Engineer: A phenylalanine on a strand stands out in this site, amid charged residues, loops and helices. The target is a Bacteroidota pyruvate kinase, possibly a single domain: MRQLKVGDKLYNTKQEGFNDFVRYSFSEVVRLTKTLAVLRNGVKLINQPRISYITEDIGYSVNRQKGVHWHLVSLEAIRKAQIENEKIAAYEWFENKKFSLQEKQWIYKQFKKMSEGEQ

The starting binder is a nanobody: EVQLVESGGGLVQPGGSLRLSCAASGFTFSYYDMSWVRQAPGKGLEWVATINDDGNYRDYVDSVKGRFTISRDNAKKSLYLQMNSLRAEDTAVYYCAKEIIFGLIANYRGQGTLVTVSS

Structure prediction before any mutation:
């Protein structure tokens, strides 16, 4: 079974926005203790690999946080994260942009058009 | 679109101090760990410091520990680097970076701010 070592790259996933997207967080191991691996972002993992029911990637439990896991980065995880990042970019662009009146009117018309099509 | 704008660089004597700032827009700043990276003339990118999303954990490369302090203000969507006791080897272009995937740091950084430490 895979023990974590300094330089190993890991990720965590959180469901956001009522299933709108999955947020990926990435970090790497910067220190080992007797039983823990410390990530660059301060997360402490129990250095005992676990089979994950979320992904095929090897998982590690967060110390003192029940049910929170980080996983060794894989090519599939990177690919999935990139897909989710496009959704997040669109969501965050919309959340942070101040729309002009003309932009708001255009948006309203598009949604009104959709409602008329639904009957 | 992610935008990161660094400022506060300049020419300073050894032993001096500078405070770098990074203004973020186009994304939900409080959701992301943030980092400072630097590039000395003729060298590759070097990680300098990381601060987690709520600001309660910070980590630094050994060469700057005790001299540099990373901080953030999520309400102002701003990242900071206080640099004290500057040395000639700190001369570099400094970038703030949105950490998503380590291989993509270059795609989520600003244009940088030049720090020159010289007598």
């Amino acid at each position: 079974m895979r023990q974590l070592k300094v330089g190993d790259k890991l990720y965590n996933t959180k469901q956001e926005g009522f299933n709108d997207f999955v947020r990926y967080s990435f970090s790497e191991v910067v220190r080992l203790t007797k039983t823990l691996a410390v990530l660059r972002n301060g997360v402490k993992l129990i250095n005992q690999p676990r089979i994950s029911y979320i992904t095929e990637d090897i998982g590690y439990s967060v110390n003192r946080q029940k049910g929170v896991h980080w996983h060794l980065v894989s090519l599939e995880a990177i690919r999935k994260a990139q897909i989710e990042n496009e959704k997040i970019a669109a969501y965050e662009w919309f959340e942070n942009k101040k729309f002009s009146l003309q932009e708001k009117q255009w948006i309203y018309k598009q949604f009104k058009k959709m409602s008329e099509g639904e009957q | 679109e992610v935008q990161l704008v660094e400022s506060g660089g300049g020419l300073v004597q050894p032993g001096g101090s500078l405070r770098l700032s990074c203004a973020a827009s186009g994304f939900t700043f409080s959701y992301y760990d943030m980092s400072w990276v630097r590039q000395a003339p003729g060298k590759g990118l070097e990680w300098v410091a990381t601060i987690n999303d709520d600001g309660n954990y910070r980590d630094y490369v050994d060469s700057v520990k005790g001299r540099f302090t990373i901080s953030r203000d999520n309400a102002k969507k701003s990242l900071y680097l206080q640099m004290n006791s500057l040395r000639a080897e700190d001369t570099a272009v400094y970038y703030c970076a949105k950490e998503i995937i380590f291989g993509l740091i270059a795609n989520y950084r600003g244009q940088g701010t030049l720090v020159t430490v010289s007598s």

Analyst: Nothing here is measured in a lab; every structure and outcome is a computed prediction. Numbering is sequential along each chain and follows no antibody scheme. Each trial alters the best binder so far, the parent.

Engineer: Binder Gly26 has no steady contact, Phe27 grazes target Glu92 and Asn96, and Phe102 rests against target Lys9 and Glu28. True or false: p.Gly26Ala + p.Phe27Ser + p.Phe102Tyr would outperform the parent.

Analyst: False, the two are predicted to tie, so the parent stays. In a shifted pose, Ala26 meets target Glu92 and Ser27 hydrogen-bonds to target Tyr91 and Glu95, while Tyr102 only brushes target Ile78. Gains and losses may cancel.

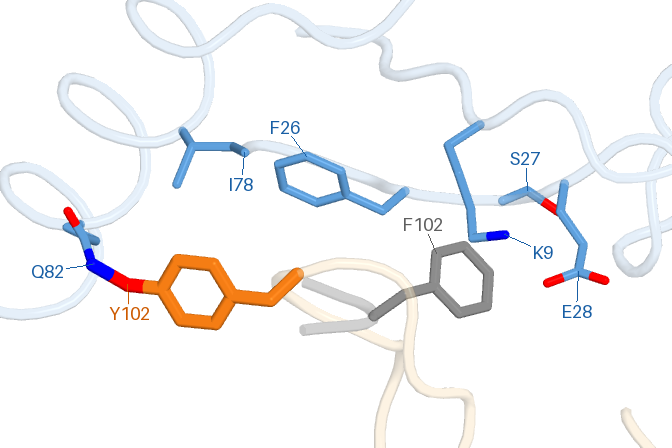
p.Phe102Tyr, old side chain gray and new orange, with target Lys9, Phe26, Glu28 and Ile78 in blue. These views use one predicted model apiece and draw its polar contacts as dashes; the description keeps to bonds found in a majority of the models.

Engineer: Thr50 in CDR2 lies against target Arg40. Would p.Thr50Asp tighten or loosen the grip?

Analyst: Loosen it, by prediction, and no reliable pose emerges. An acid beside arginine looks attractive, but burying its charge may cost more than pairing returns.

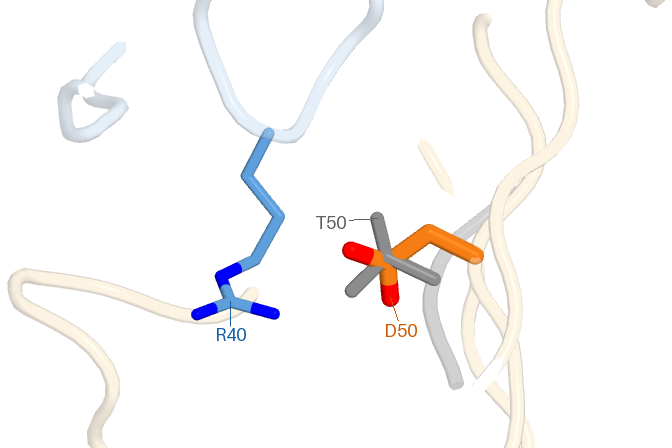
p.Thr50Asp beside target Arg40.

Engineer: Asp33 in CDR1 hydrogen-bonds to target Asn41. Comment on whether p.Asp33Glu favours binding.

Analyst: It disfavours predicted binding and leaves the placement uncertain. The charge is unchanged, so the extra length is the likely problem.

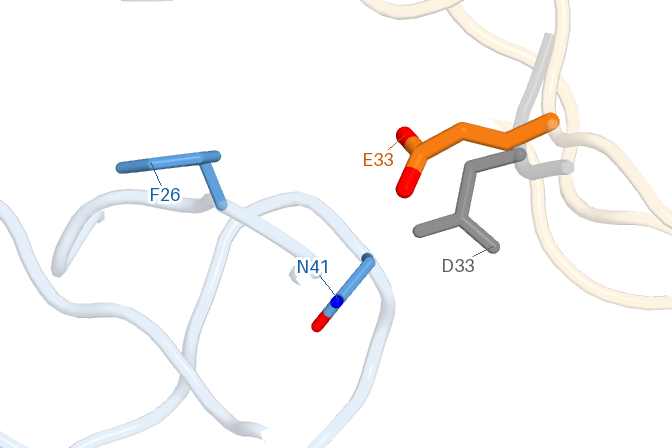
p.Asp33Glu with target Phe26 and Asn41.

Engineer: Asn107 in CDR3 has no lasting target contact. Is p.Asn107Glu a gain or a loss?

Analyst: Seemingly a wash in the prediction. There is no dependable pose to interpret, and the parent stays.

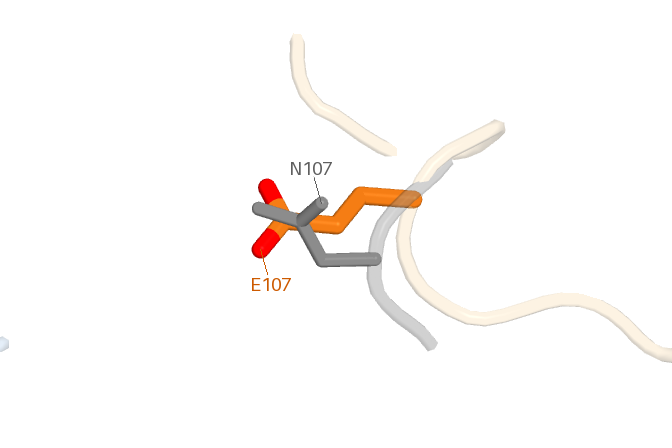
p.Asn107Glu, with no target residue near enough to draw.

Engineer: Binder Phe27 skims target Glu92 and Asn96, Tyr31 leans on target Arg23, and Ile101 on target Phe26. Does p.Phe27Arg + p.Tyr31Lys + p.Ile101Leu favour binding or disfavour it?

Analyst: Favours it, as modelled, and this becomes the parent. The pose shifts, with salt bridges from Arg27 to target Glu95 and from Lys31 to target Glu16. Leu101 lightly touches target Gln82 and Asn85. Charge pairing may help, but no single substitution can take the credit.

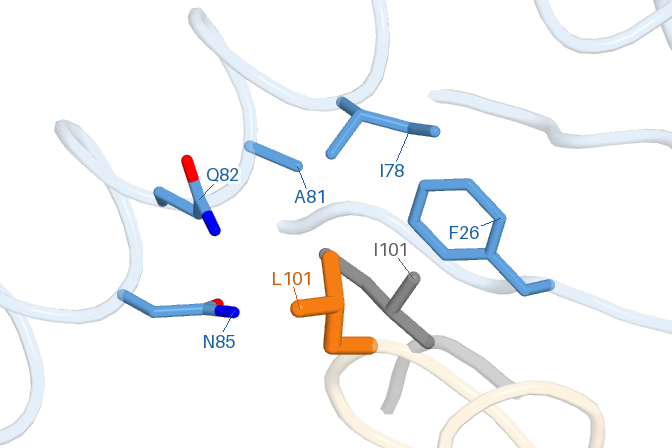
p.Ile101Leu with target Phe26, Gln82 and Asn85.

Engineer: Binder Asp33 bonds to target Asn41, Ile100 grazes target Phe26 and Asn85, and Phe102 sits against that phenylalanine. Rate p.Asp33Glu + p.Ile100Val + p.Phe102Leu for affinity.

Analyst: Strongly negative, by prediction, with no trustworthy pose. Glu33 is unfavourable alone on the starting design and may contribute, but the others' shares are unknown.

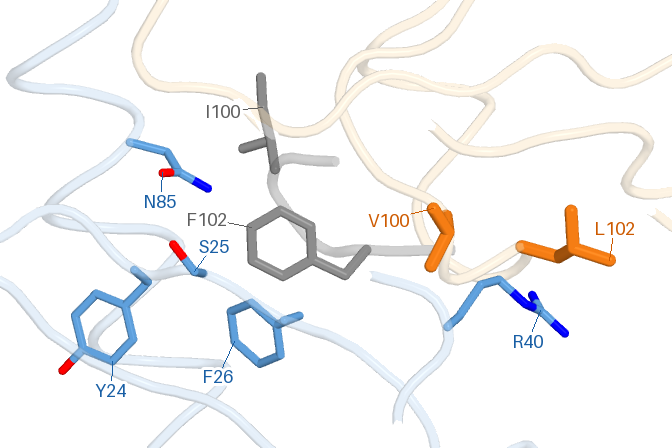
p.Phe102Leu + p.Ile100Val laid onto the earlier pose, with target Phe26, Arg40 and Asn85.

Engineer: Binder Leu101 just reaches target Gln82 and Asn85. True or false: p.Leu101Gln would outperform the parent.

Analyst: False, a computed tie, so leucine stays. Gln101 and the backbone of binder Ile100 both gain hydrogen bonds to target Asn85, perhaps only repaying the cost of shedding water.

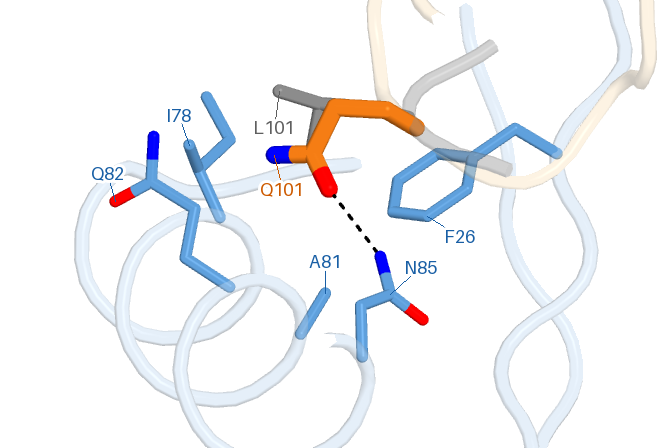
p.Leu101Gln with target Ile78, Gln82 and Asn85.

Engineer: Binder Asp33 both presses against and hydrogen-bonds to target Asn41. Would p.Asp33Ser tighten or loosen the grip?

Analyst: Neither, the prediction suggests, and aspartate stays. Ser33 scarcely reaches that asparagine, so the bond seems dispensable. The position appears to tolerate shortening better than lengthening.

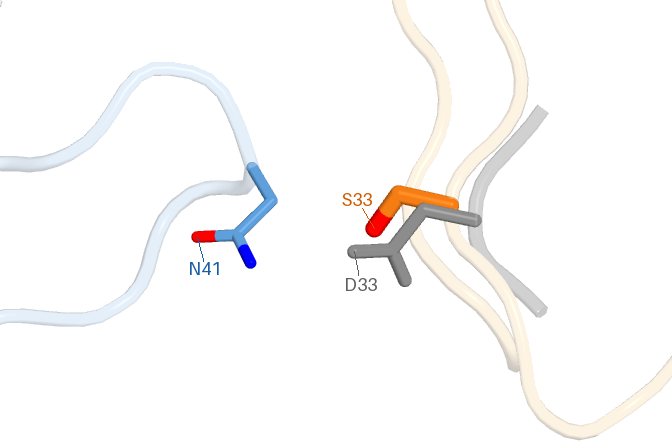
p.Asp33Ser beside target Asn41.

Engineer: Phe102 in CDR3 rests on target Phe26. Comment on whether p.Phe102Pro favours binding.

Analyst: It greatly favours predicted binding and is carried forward. Pro102 nestles among target Phe26, Val73 and Ile78, and binder Ile100 gains a backbone hydrogen bond to target Asn85. The compact ring probably fits this hydrophobic patch while restraining the loop in a useful shape.

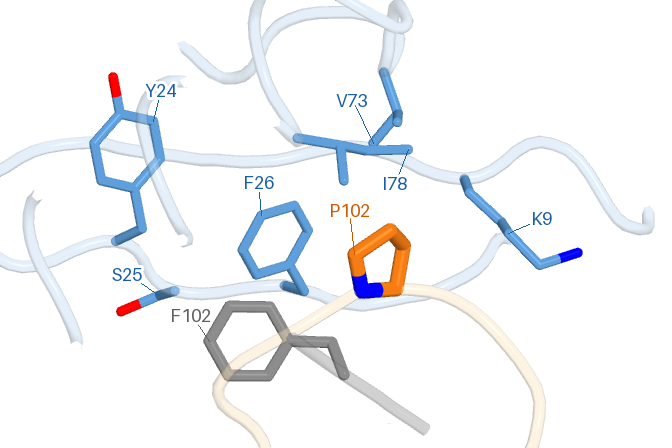
p.Phe102Pro with target Phe26, Val73 and Ile78.

Engineer: Binder Leu101 now lies against target Gln82. Is p.Leu101Phe a gain or a loss?

Analyst: Seemingly a loss, as computed. Phe101 settles on target Phe26 instead, and binder Ile100 loses its bond and packing with target Asn85. The larger ring may draw the loop off that helix.

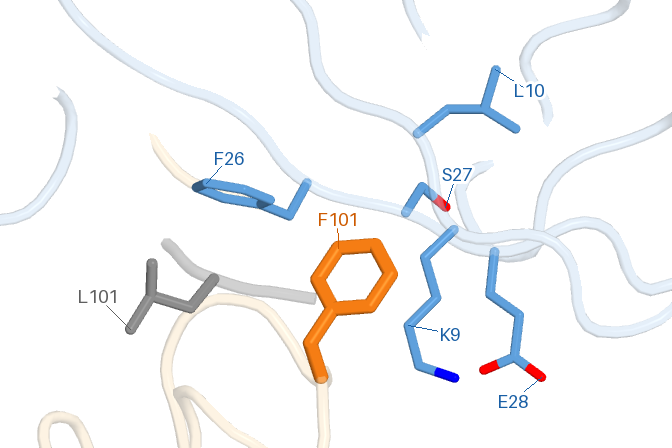
p.Leu101Phe, the old binder laid onto the new pose, with target Lys9, Phe26 and Glu28.

Engineer: Binder Gly26 brushes target Glu92 and Asn96, Lys31 leans on target Arg23, and Pro102 meets target Phe26, Val73 and Ile78. Does p.Gly26Tyr + p.Lys31Gln + p.Pro102Met favour binding or disfavour it?

Analyst: Disfavours it heavily, in the prediction. Tyr26 adds little contact and Gln31 hydrogen-bonds to target Arg23, but Met102 finds no steady partner and binder Ile100 releases target Asn85. Losing proline is a plausible cause, though this trial does not isolate it.

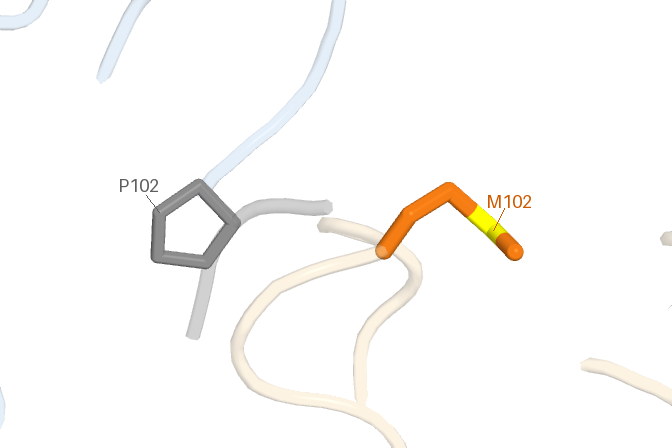
p.Pro102Met, the old binder laid onto the new pose, with no target residue in drawing range.

Engineer: In this parent, Arg27 only skims target Tyr91, Glu92 and Glu95. Rate p.Arg27Phe for affinity.

Analyst: Most likely null, as modelled, so arginine remains. Phe27 lies against target Glu92 while its CDR1 neighbours trade contacts. The positive charge therefore seems unnecessary in this parent.

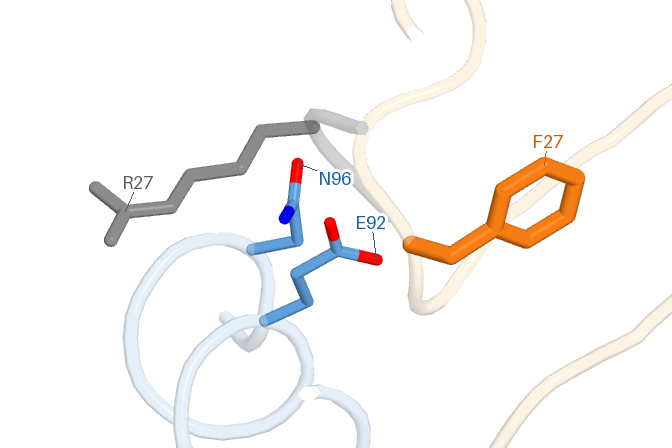
p.Arg27Phe, the old binder laid onto the new pose, with target Glu92 and Asn96.

Engineer: Binder Pro102 sits among target Phe26, Val73 and Ile78. True or false: p.Pro102Leu would outperform the parent.

Analyst: False, it is predicted to underperform. Leu102 holds no steady contact, binder Leu101 meets target Lys9 and Phe26, and binder Ile100 lets go of target Asn85. Hydrophobicity alone apparently cannot replace proline's shape.

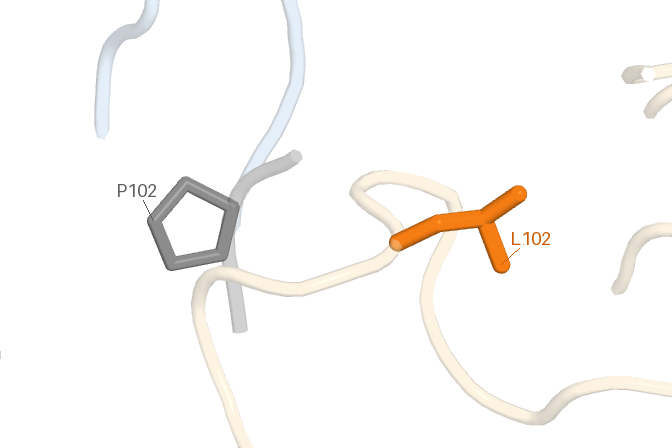
p.Pro102Leu, the old binder laid onto the new pose, with no target residue near enough to show.

Engineer: Thr28 in CDR1 touches target Glu92, hydrogen-bonding through both backbone and side chain. Would p.Thr28Tyr tighten or loosen the grip?

Analyst: Tighten it, by prediction, giving a new parent. Tyr28 keeps the backbone bond and spreads across target Glu16, Phe21, Ile88, Tyr91 and Glu92. Binder Glu99 also gains a backbone-to-backbone bond with target Phe26. The ring probably fills a partly hydrophobic space beyond threonine's reach.

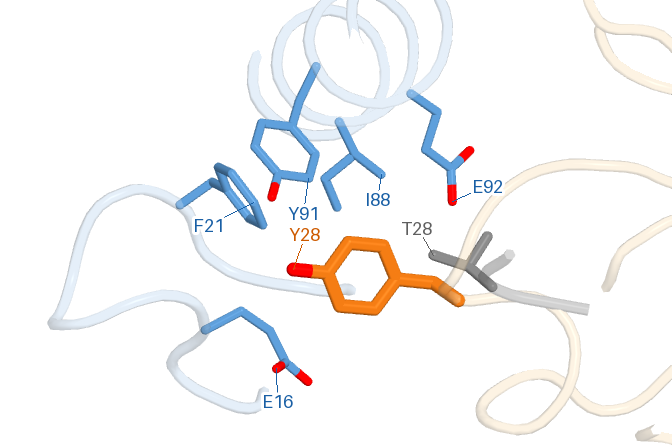
p.Thr28Tyr with target Glu16, Phe21, Ile88, Tyr91 and Glu92.

Engineer: Binder Lys31 and Ile100 engage target Arg23 and Asn85 respectively, through packing and backbone bonds, while Gly103 grazes target Lys9. Comment on whether p.Lys31Asn + p.Ile100Thr + p.Gly103Ala favours binding.

Analyst: It strongly disfavours modelled binding. The pose shifts, and although Asn31 keeps the arginine contacts, Thr100 merely brushes target Phe26, Ala103 has no steady partner, and binder Glu99 loses its backbone bond. That suggests trouble in CDR3 without singling out a substitution.

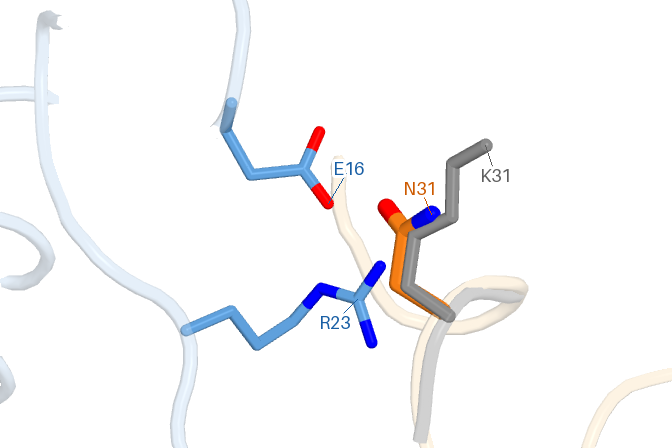
p.Lys31Asn with target Glu16 and Arg23.

Engineer: Binder Pro102 now contacts target Lys9, Phe26 and Ile78. Is p.Pro102Glu a gain or a loss?

Analyst: A large predicted loss. Glu102 makes no lasting contact, even with the lysine, and binder Glu99 again loses its bond to target Phe26. A flexible, charged residue probably suits neither the loop nor this largely nonpolar patch.

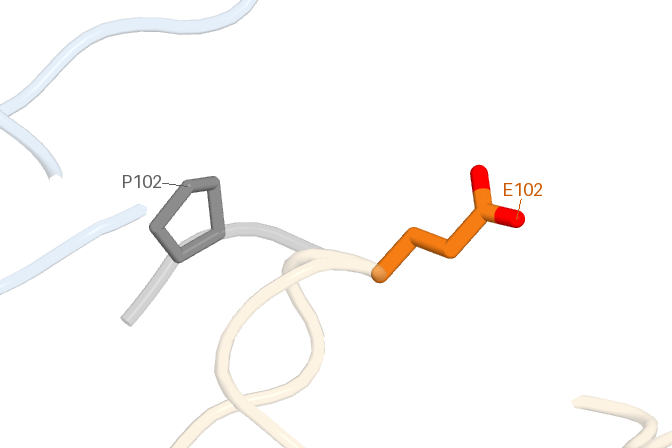
p.Pro102Glu, the old binder laid onto the new pose, with no target residue close enough to draw.

Engineer: Asn52 in CDR2 rests against target Asn41. Does p.Asn52Tyr favour binding or disfavour it?

Analyst: Disfavours it sharply, as computed. The ring may crowd the target loop, but without a reliable pose that remains a guess.

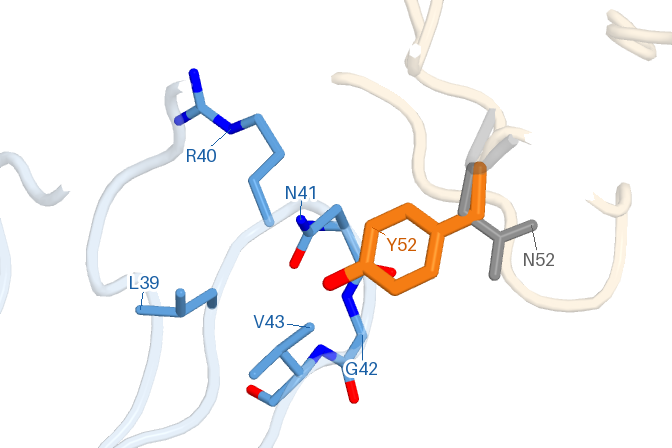
p.Asn52Tyr laid onto the earlier pose, with target Arg40, Asn41 and Gly42.

Engineer: Binder Gly26 skims target Glu92 and Asn96, Asn52 meets target Asn41, and Ile100 holds target Asn85. Rate p.Gly26His + p.Asn52Tyr + p.Ile100Asn for affinity.

Analyst: Strongly negative in the prediction, with the placement unresolved. Tyr52 alone could account for that, so little can be inferred about the other two.

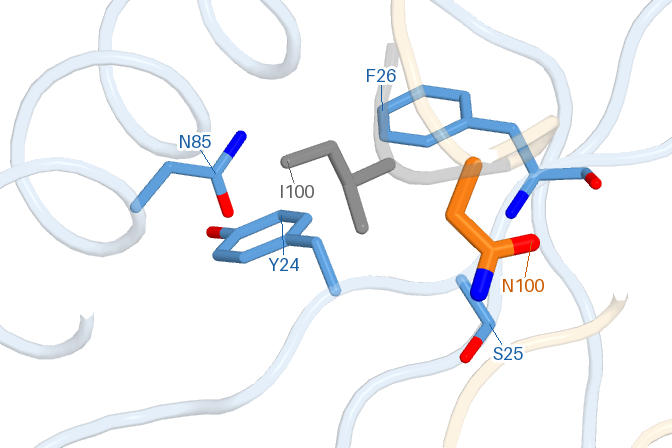
p.Ile100Asn laid onto the earlier pose, with target Tyr24, Phe26 and Asn85.

Engineer: Lys98, at the base of CDR3, hardly touches target Glu92. True or false: p.Lys98Ala would outperform the parent.

Analyst: False, it is expected to fall far short. Ala98 has no steady contact, binder Tyr28 loses its hold on target Glu92, and binder Glu99 its bond to target Phe26. Lysine may support both loops or offset nearby negative charge; its slight direct contact does not explain the effect.

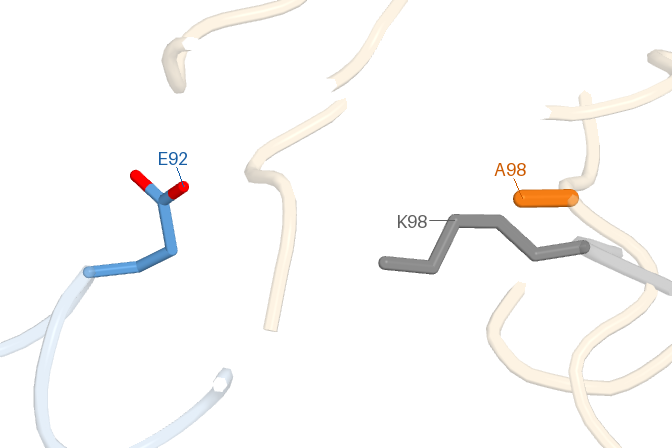
p.Lys98Ala with target Glu92.

Engineer: Which design comes out best overall?

Analyst: The one carrying p.Phe27Arg + p.Thr28Tyr + p.Tyr31Lys + p.Ile101Leu + p.Phe102Pro. Its interface is confidently modelled, and its predicted binding is far better than the starting design's: EVQLVESGGGLVQPGGSLRLSCAASGRYFSKYDMSWVRQAPGKGLEWVATINDDGNYRDYVDSVKGRFTISRDNAKKSLYLQMNSLRAEDTAVYYCAKEILPGLIANYRGQGTLVTVSS

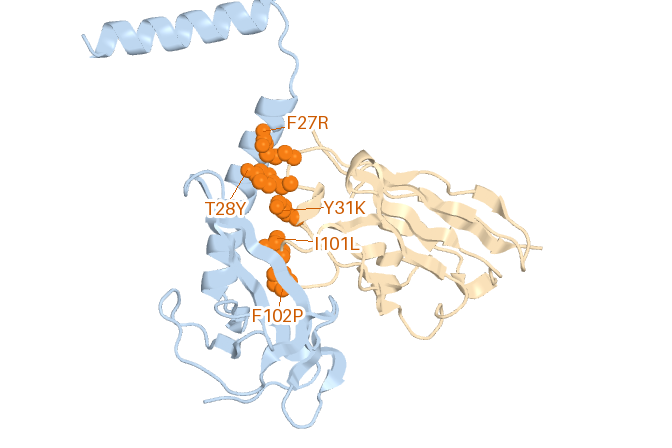
The final complex, target pale blue and binder pale orange, with side chains that differ from the start as orange spheres.

Engineer: What does this target want from a binder?

Analyst: The predictions most clearly favour proline at binder position 102, against target Phe26 and Ile78, and tyrosine at 28, against target Phe21, Ile88 and Tyr91. They favour keeping binder Lys98, and a CDR3 shape that lets the backbones of Glu99 and Ile100 bond to target Phe26 and Asn85. Facing target Arg40 and Asn41, they prefer compact binder residues: aspartate or serine at 33, threonine at 50 and asparagine at 52.

Binder position 27 accepts arginine or phenylalanine, and 101 leucine or glutamine, in the parents where they are tried. Binder Lys31 and Tyr32 cover target Arg23, though neither is tested alone. The predictions argue against glutamate at binder position 33, aspartate at 50, tyrosine at 52, alanine at 98, phenylalanine at 101, and trading Pro102 for a longer, flexible side chain.